# Side-chain choices in a minibinder for a Fibrobacter DUF5675 protein

A methionine projects from a helix of the target, a DUF5675 domain-containing protein from Fibrobacter, toward the beta sheet of a 72-residue minibinder. Around it lies a hydrophobic patch bordered by asparagines. All structures and binding changes described here are computational predictions, not experimental observations.

Target sequence: MMVLVRQIRTEKSILGSLYLNGAFVCYTLENAAKAIPTGCYNVQNSKSTKFKRELPLVYNATVKASRGIRIHRGNTWEDSAGCILVGMSHNSEAYKPGVEPAVFESANAETMVTMLCRNENRLAIYEPQ

Starting binder: MRVISIEELERMIASGEIKDKKLEREVRRLRRRYPGHRYIVFNDKDGMFLIIVYDKNGRYVMWEPIDSNYLR

Co-folded model of the target and the binder:
Amino acid sequence: MMVLVRQIRTEKSILGSLYLNGAFVCYTLENAAKAIPTGCYNVQNSKSTKFKRELPLVYNATVKASRGIRIHRGNTWEDSAGCILVGMSHNSEAYKPGVEPAVFESANAETMVTMLCRNENRLAIYEPQ
Amino acid sequence: MRVISIEELERMIASGEIKDKKLEREVRRLRRRYPGHRYIVFNDKDGMFLIIVYDKNGRYVMWEPIDSNYLR
């Protein structure tokens, strides 16, 4: 069971952490204006026509598969229209007004997470207060 | 996929519960290369191991997949 915990929300961005069965995997980044709702999702690797490679597709009854929400590489909120970006590190220790977080080594993180999703097919997204 | 400690993986190798010389060599290599580091081991139903290494401050160092046929 994968769990995304949203930890720092800024004006444009949501920095979070991805866990698998309680173990920390990597950091996540989402576009605050376009991020999908908290809740439970199905995850399935499939070929993305946009990115021309296998990537995890995230969907449920509300966020339909046709929306194309995926887990993929990218560094800042600008790289996401609702997709979940992943990275092995980040540049933000705490929220600072006017400063948007970034994640790094995102291609490396995408490869790792895509490999994990060969055998993991569920994601829960939480945002604690 | 299950999460185990590197110490638990080492015990399973030492006891013979897991018999895979490639996996044993890679685990020893990681332990020598990254002494005192934190390890997270993912293990799936098909015998793949994915090991992530973090330093003492929780910063990412490396990850490595190790395919094992110990279940086959």

That methionine is target M112, and binder L50, I52 and W63 initially cover it. Binder F42 lies against target strand residues L20, A23 and V25, while binder D44 and K45 hydrogen-bond to target N119 farther along the helix. Each variant is built on the best design so far, called the working design, and is compared with it.

## 1. I52V

Binder I52, on strand 3, rests against target M112. Shortening it to valine is predicted to stabilize the complex, and this variant becomes the working design. V52 only grazes M112, while binder K45 gains packing against target N119. Removing a carbon while keeping the beta branch may let the sheet settle more comfortably.

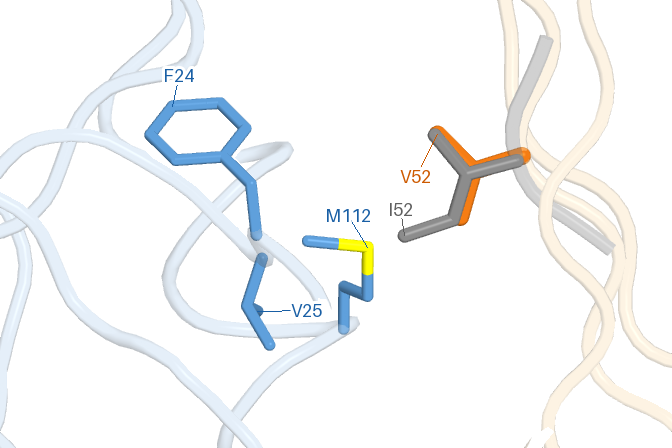
I52V with the old side chain in gray, the new one in orange, and target F24, V25 and M112 in blue. Dashes in these pictures mark polar contacts in a single prediction; the text goes by what most predictions agree on, which may be fewer bonds.

## 2. W63F

On strand 4, binder W63 hydrogen-bonds to target N108 and lies across N108, T111, M112 and M115. Phenylalanine here is predicted to stabilize the complex and is carried forward. F63 retains the packing except with M115, and neither it nor binder Y60 hydrogen-bonds to N108 now. The smaller ring may fit the helix well enough to outweigh those losses.

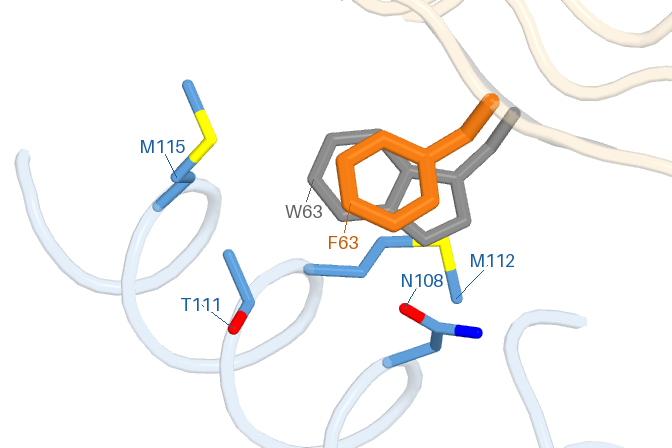
W63F beside target N108, T111, M112 and M115.

## 3. M1S and Y60R

Both replacements fall in binder loops. M1 touches target L20, L116 and E120, with backbone hydrogen bonds to N21 and E120, and Y60 leans on target M88. Together the replacements are predicted to destabilize the complex greatly, so neither is kept. No reliable bound arrangement emerges. Lost hydrophobic packing at either position could be responsible.

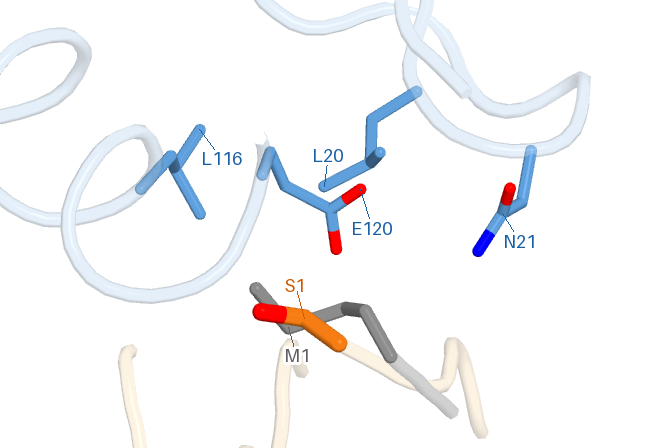
M1S with target L20, N21, L116 and E120.

## 4. V52L

Binder V52, which contacts target M112 in the working design, becomes leucine. A large destabilization is predicted, and valine stays. The binder cannot be placed with confidence. Since valine also outranks isoleucine, the space probably suits a small side chain, and leucine's branch, farther from the backbone, may crowd it most.

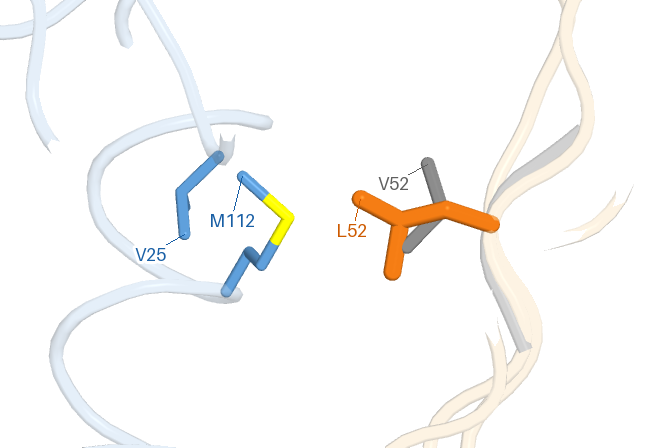
V52L near target V25 and M112.

## 5. D44N

Binder D44, on strand 2, touches target N119 and hydrogen-bonds to it. Its replacement by asparagine is predicted to destabilize the complex severely and is dropped. The new contacts are uncertain. Asparagine has nearly the same shape, which suggests that aspartate's charge or its pair of acceptor oxygens matters.

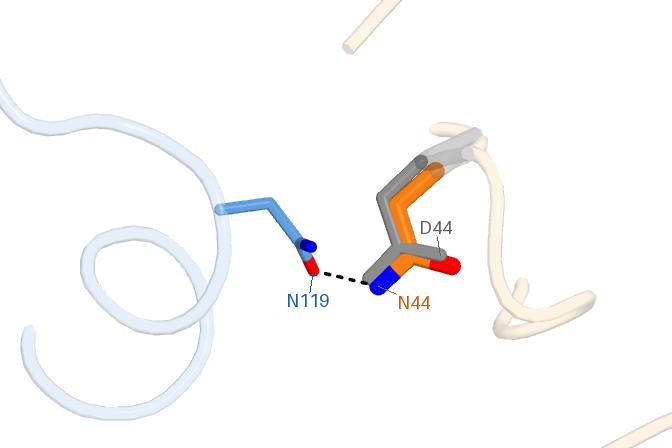
D44N next to target N119.

## 6. Y54F

Binder Y54, on strand 3, sits against target F24. Removing its hydroxyl to give phenylalanine is predicted to stabilize the complex, and F54 joins the working design. The ring still meets F24. The tyrosine's initial hydrogen bond to the backbone of target V25 is already absent before this replacement, so the gain may come from shedding a poorly satisfied polar group.

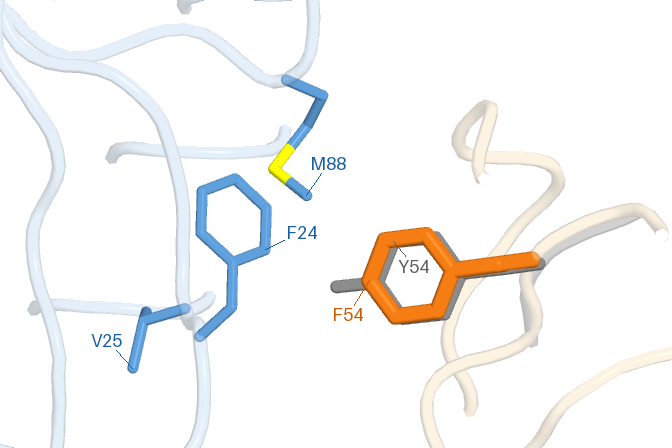
Y54F among target F24, V25 and M88.

## 7. K45V and M48I

Binder loop residue K45 contacts and hydrogen-bonds to target N119, while M48, on binder strand 3, brushes target M115 and R118. Making them valine and isoleucine is predicted to destabilize the complex strongly, and the pair is discarded. No dependable binding geometry results. Two beta-branched residues might strain this turn, but their separate effects are unknown.

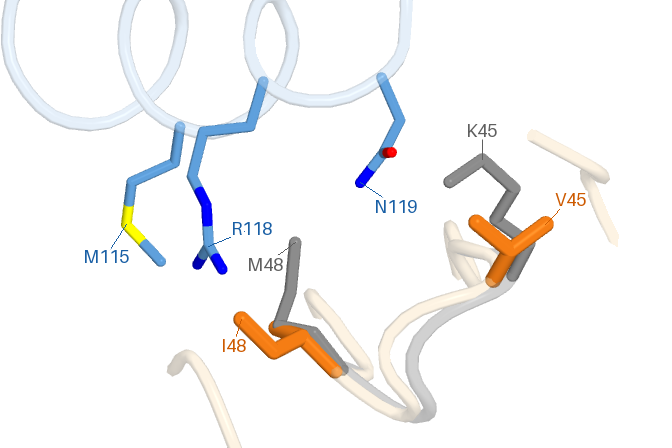
K45V and M48I with target M115, R118 and N119.

## 8. K45H

Here binder K45 alone, a hydrogen-bond partner of target N119, changes to histidine. The prediction is a much less stable complex, so lysine remains. The binder's placement is again unresolved. Histidine, like valine, lacks lysine's flexible reach and dependable positive charge, either of which the loop may need.

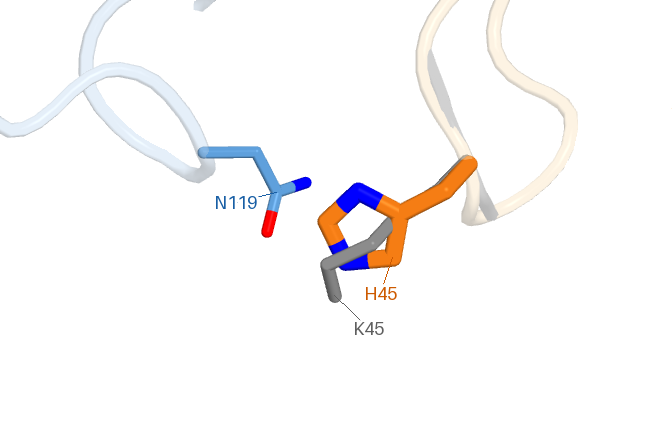
K45H alongside target N119.

## 9. N43V

Binder N43, on strand 2, has no lasting contact with the target. Valine in its place is predicted to destabilize the complex sharply and is not retained. V43 makes no steady contact either, but binder D44 and D67 lose salt bridges to target R118, and binder D46 loses its hydrogen bond to target N119. Asparagine may help hold these polar groups in position.

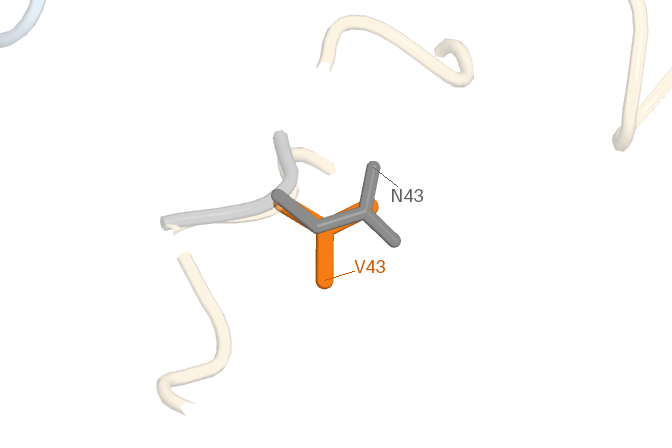
N43V, with no target residue near enough to be drawn.

## 10. F42V

From strand 2, binder F42 reaches target L20, A23, V25 and L116. With valine here, the complex is predicted to be greatly destabilized, and the working design is unchanged. There is no trustworthy picture of the new interface. Valine is probably too short to span the target's strands and helix as the ring does.

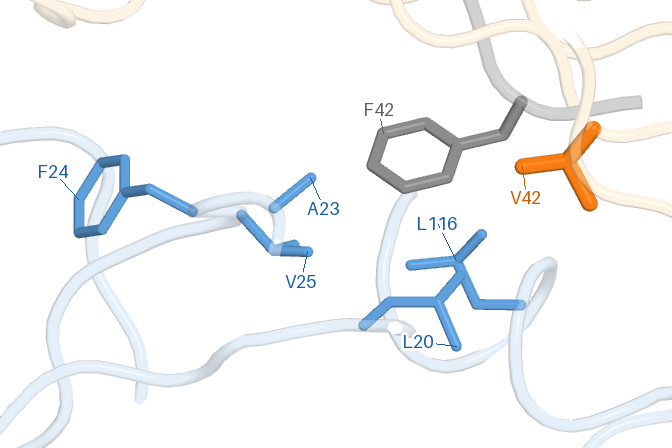
F42V facing target L20, A23, F24, V25 and L116.

## 11. F42I

The same binder ring, nestled among target L20, A23, V25 and L116, now becomes isoleucine. This too is predicted to destabilize the complex heavily, so F42 stays. The binding mode is unclear. Taken with valine, the result suggests that hydrophobicity alone is insufficient and that the ring's size or flatness counts.

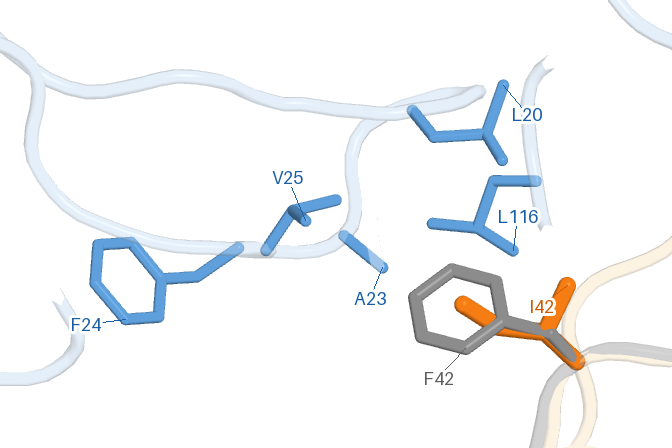
F42I laid onto the working design's pose, with target L20, A23, F24, V25 and L116.

## 12. L50A

Binder L50, on strand 3, presses against target M112 and L116. Trimming it to alanine brings a large predicted destabilization, and leucine is kept. The variant finds no convincing position on the target. A lone methyl group would likely leave a hollow in the middle of the hydrophobic interface.

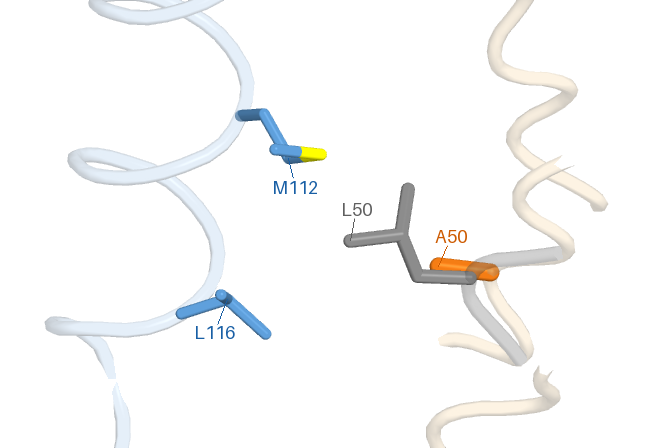
L50A superimposed on the working design's pose, beside target M112 and L116.

## 13. F63S and P65F

On binder strand 4, F63 covers target N108, T111 and M112, and P65 meets target M115. Serine and phenylalanine at these respective positions are predicted to destabilize the complex severely, and both are set aside. The contacts cannot be assigned reliably. Serine may uncover the helix, or the new ring may crowd it, and this variant cannot distinguish the two.

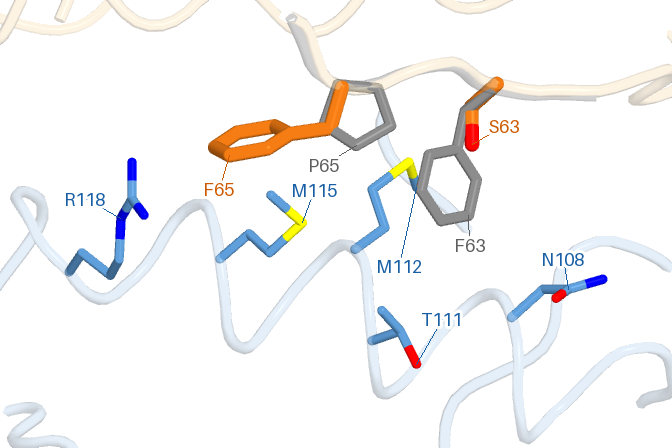
F63S and P65F laid onto the working design's pose, with target N108, T111, M112, M115 and R118.

## 14. D46E

Binder loop residue D46 hydrogen-bonds to target N119. Lengthening it to glutamate is predicted to destabilize the complex greatly, so aspartate remains. E46 scarcely reaches N119, binder K45 loses its hydrogen bond and packing there, and binder D44 loses its salt bridge to target R118. With the charge unchanged, the extra length probably disturbs a closely fitted polar network.

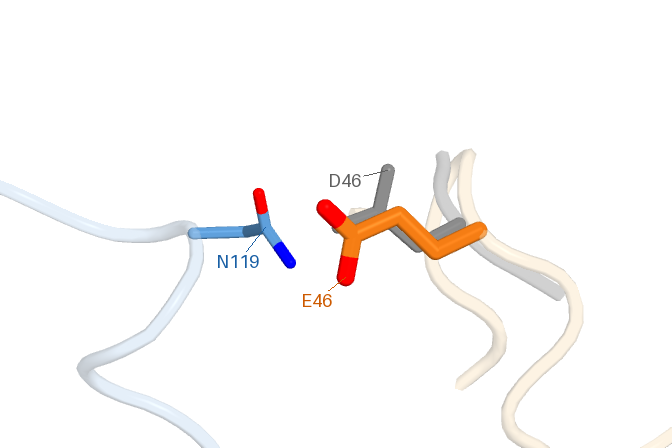
D46E near target N119.

## 15. P65F

Binder P65, in contact with target M115, now becomes phenylalanine on its own. Strong destabilization is predicted, and proline stays. F65 reaches target M112 and M115, but binder V52 loses contact with M112 and the salt bridge from binder D44 to target R118 disappears. The bulky ring may displace its neighbors. Since this replacement is costly alone, variant 13 says little about serine.

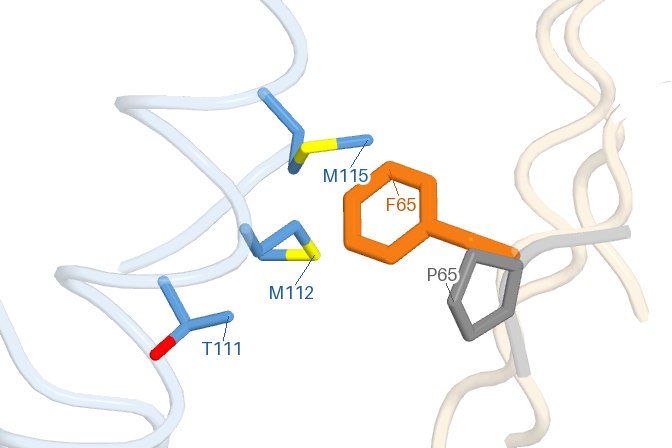
P65F with target T111, M112 and M115.

## 16. M62T and E64Y

Neither M62 nor E64, both on binder strand 4, touches the target consistently. Replacing them with threonine and tyrosine is predicted to destabilize the complex sharply, and the pair is not adopted. The new residues also lack steady contacts, while binder D44 loses its salt bridge to target R118. The contacts do not readily explain so large an effect.

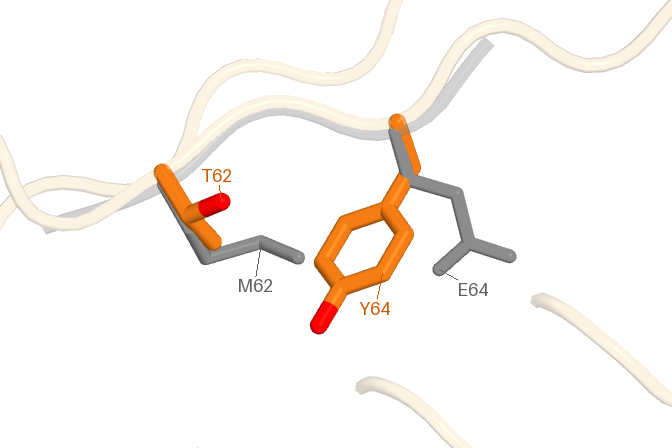
M62T and E64Y, with no target residue close enough to appear.

## 17. I40T and M48L

Binder I40, on strand 2, skims target A23 and F24, and binder M48 lightly touches target M115 and R118. Threonine at 40 with leucine at 48 is predicted to stabilize the complex, and both enter the working design. T40 only brushes target A23. Binder L48 and L50 now pack against target M115, although the salt bridge from binder D44 to target R118 is lost. Better coverage of M115 is a plausible cause, but neither replacement is tested alone.

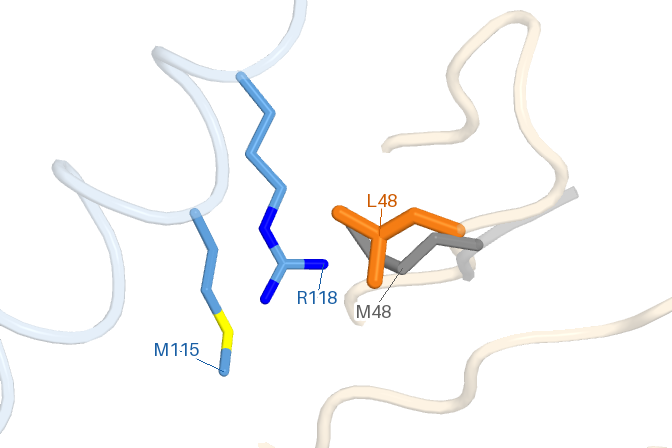
M48L beside target M115 and R118.

## 18. F63L

Binder F63, lying over target N108, T111 and M112, becomes leucine. The complex is predicted to be far less stable, so phenylalanine is retained. No well-defined interface emerges. With tryptophan also ranking below phenylalanine, this stretch of helix seems to prefer a flat ring of moderate size.

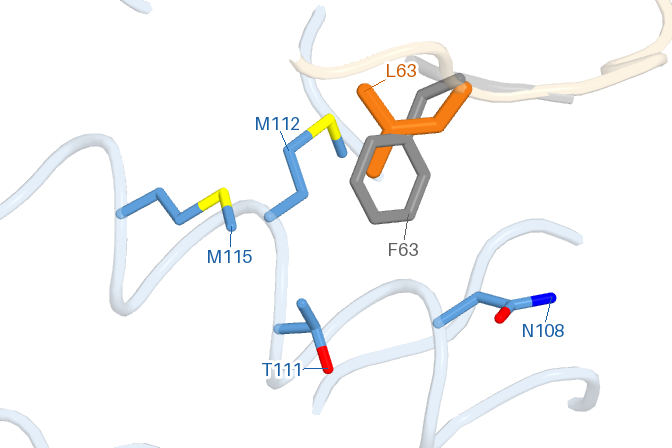
F63L against target N108, T111, M112 and M115.

## 19. L50I

Binder L50 now contacts target M112, M115 and L116. Its isomer isoleucine is predicted to destabilize the complex, though not drastically, and is not kept. I50 touches the same residues, while binder L48 gains packing with target R118 and binder D44 loses packing with target N119. Moving the branch toward the backbone may shift how the sheet sits.

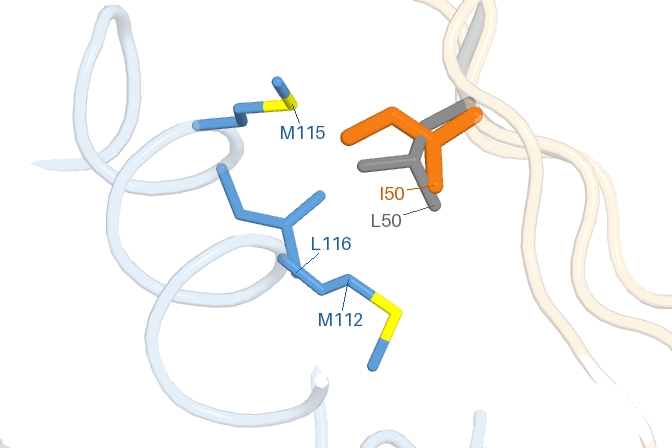
L50I with target M112, M115 and L116.

## What the target wants from a binder

The best design overall is variant 17, which carries I40T, M48L, I52V, Y54F and W63F. Together these replacements are predicted to stabilize the complex greatly relative to the start, and the interface is modelled with confidence.

Final binder: MRVISIEELERMIASGEIKDKKLEREVRRLRRRYPGHRYTVFNDKDGLFLIVVFDKNGRYVMFEPIDSNYLR

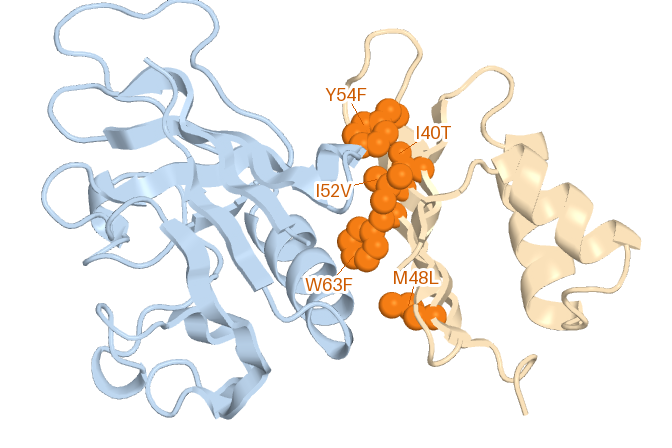
The whole final complex, with the target in pale blue, the binder in pale orange, and side chains that differ from the start as orange spheres.

The predictions favor a hydrophobic sheet face with closely matched side chains. Against the target helix around M112, M115 and L116, they favor leucine at binder position 50, a small valine at 52, phenylalanine at 63 and a compact proline at 65. Leucine at 48 is favored in combination with threonine at 40. Toward the target strands, phenylalanine suits both binder position 42, over L20, A23 and V25, and position 54, against F24. Binder M1 and Y60 cover the edges, though their separate contributions are untested.

At the polar border, the predictions favor keeping binder D44, K45 and D46 around target N119, along with the neighboring binder N43. The salt bridge from binder D44 to target R118 appears dispensable, since the final design lacks it.

The changes to avoid, by these predictions, are shrinking binder positions 42 or 50, removing the ring at 63, adding bulk at 52 or 65, and combining M62T with E64Y. Even replacements that look conservative, such as D44N, D46E and L50I, are expected to weaken binding.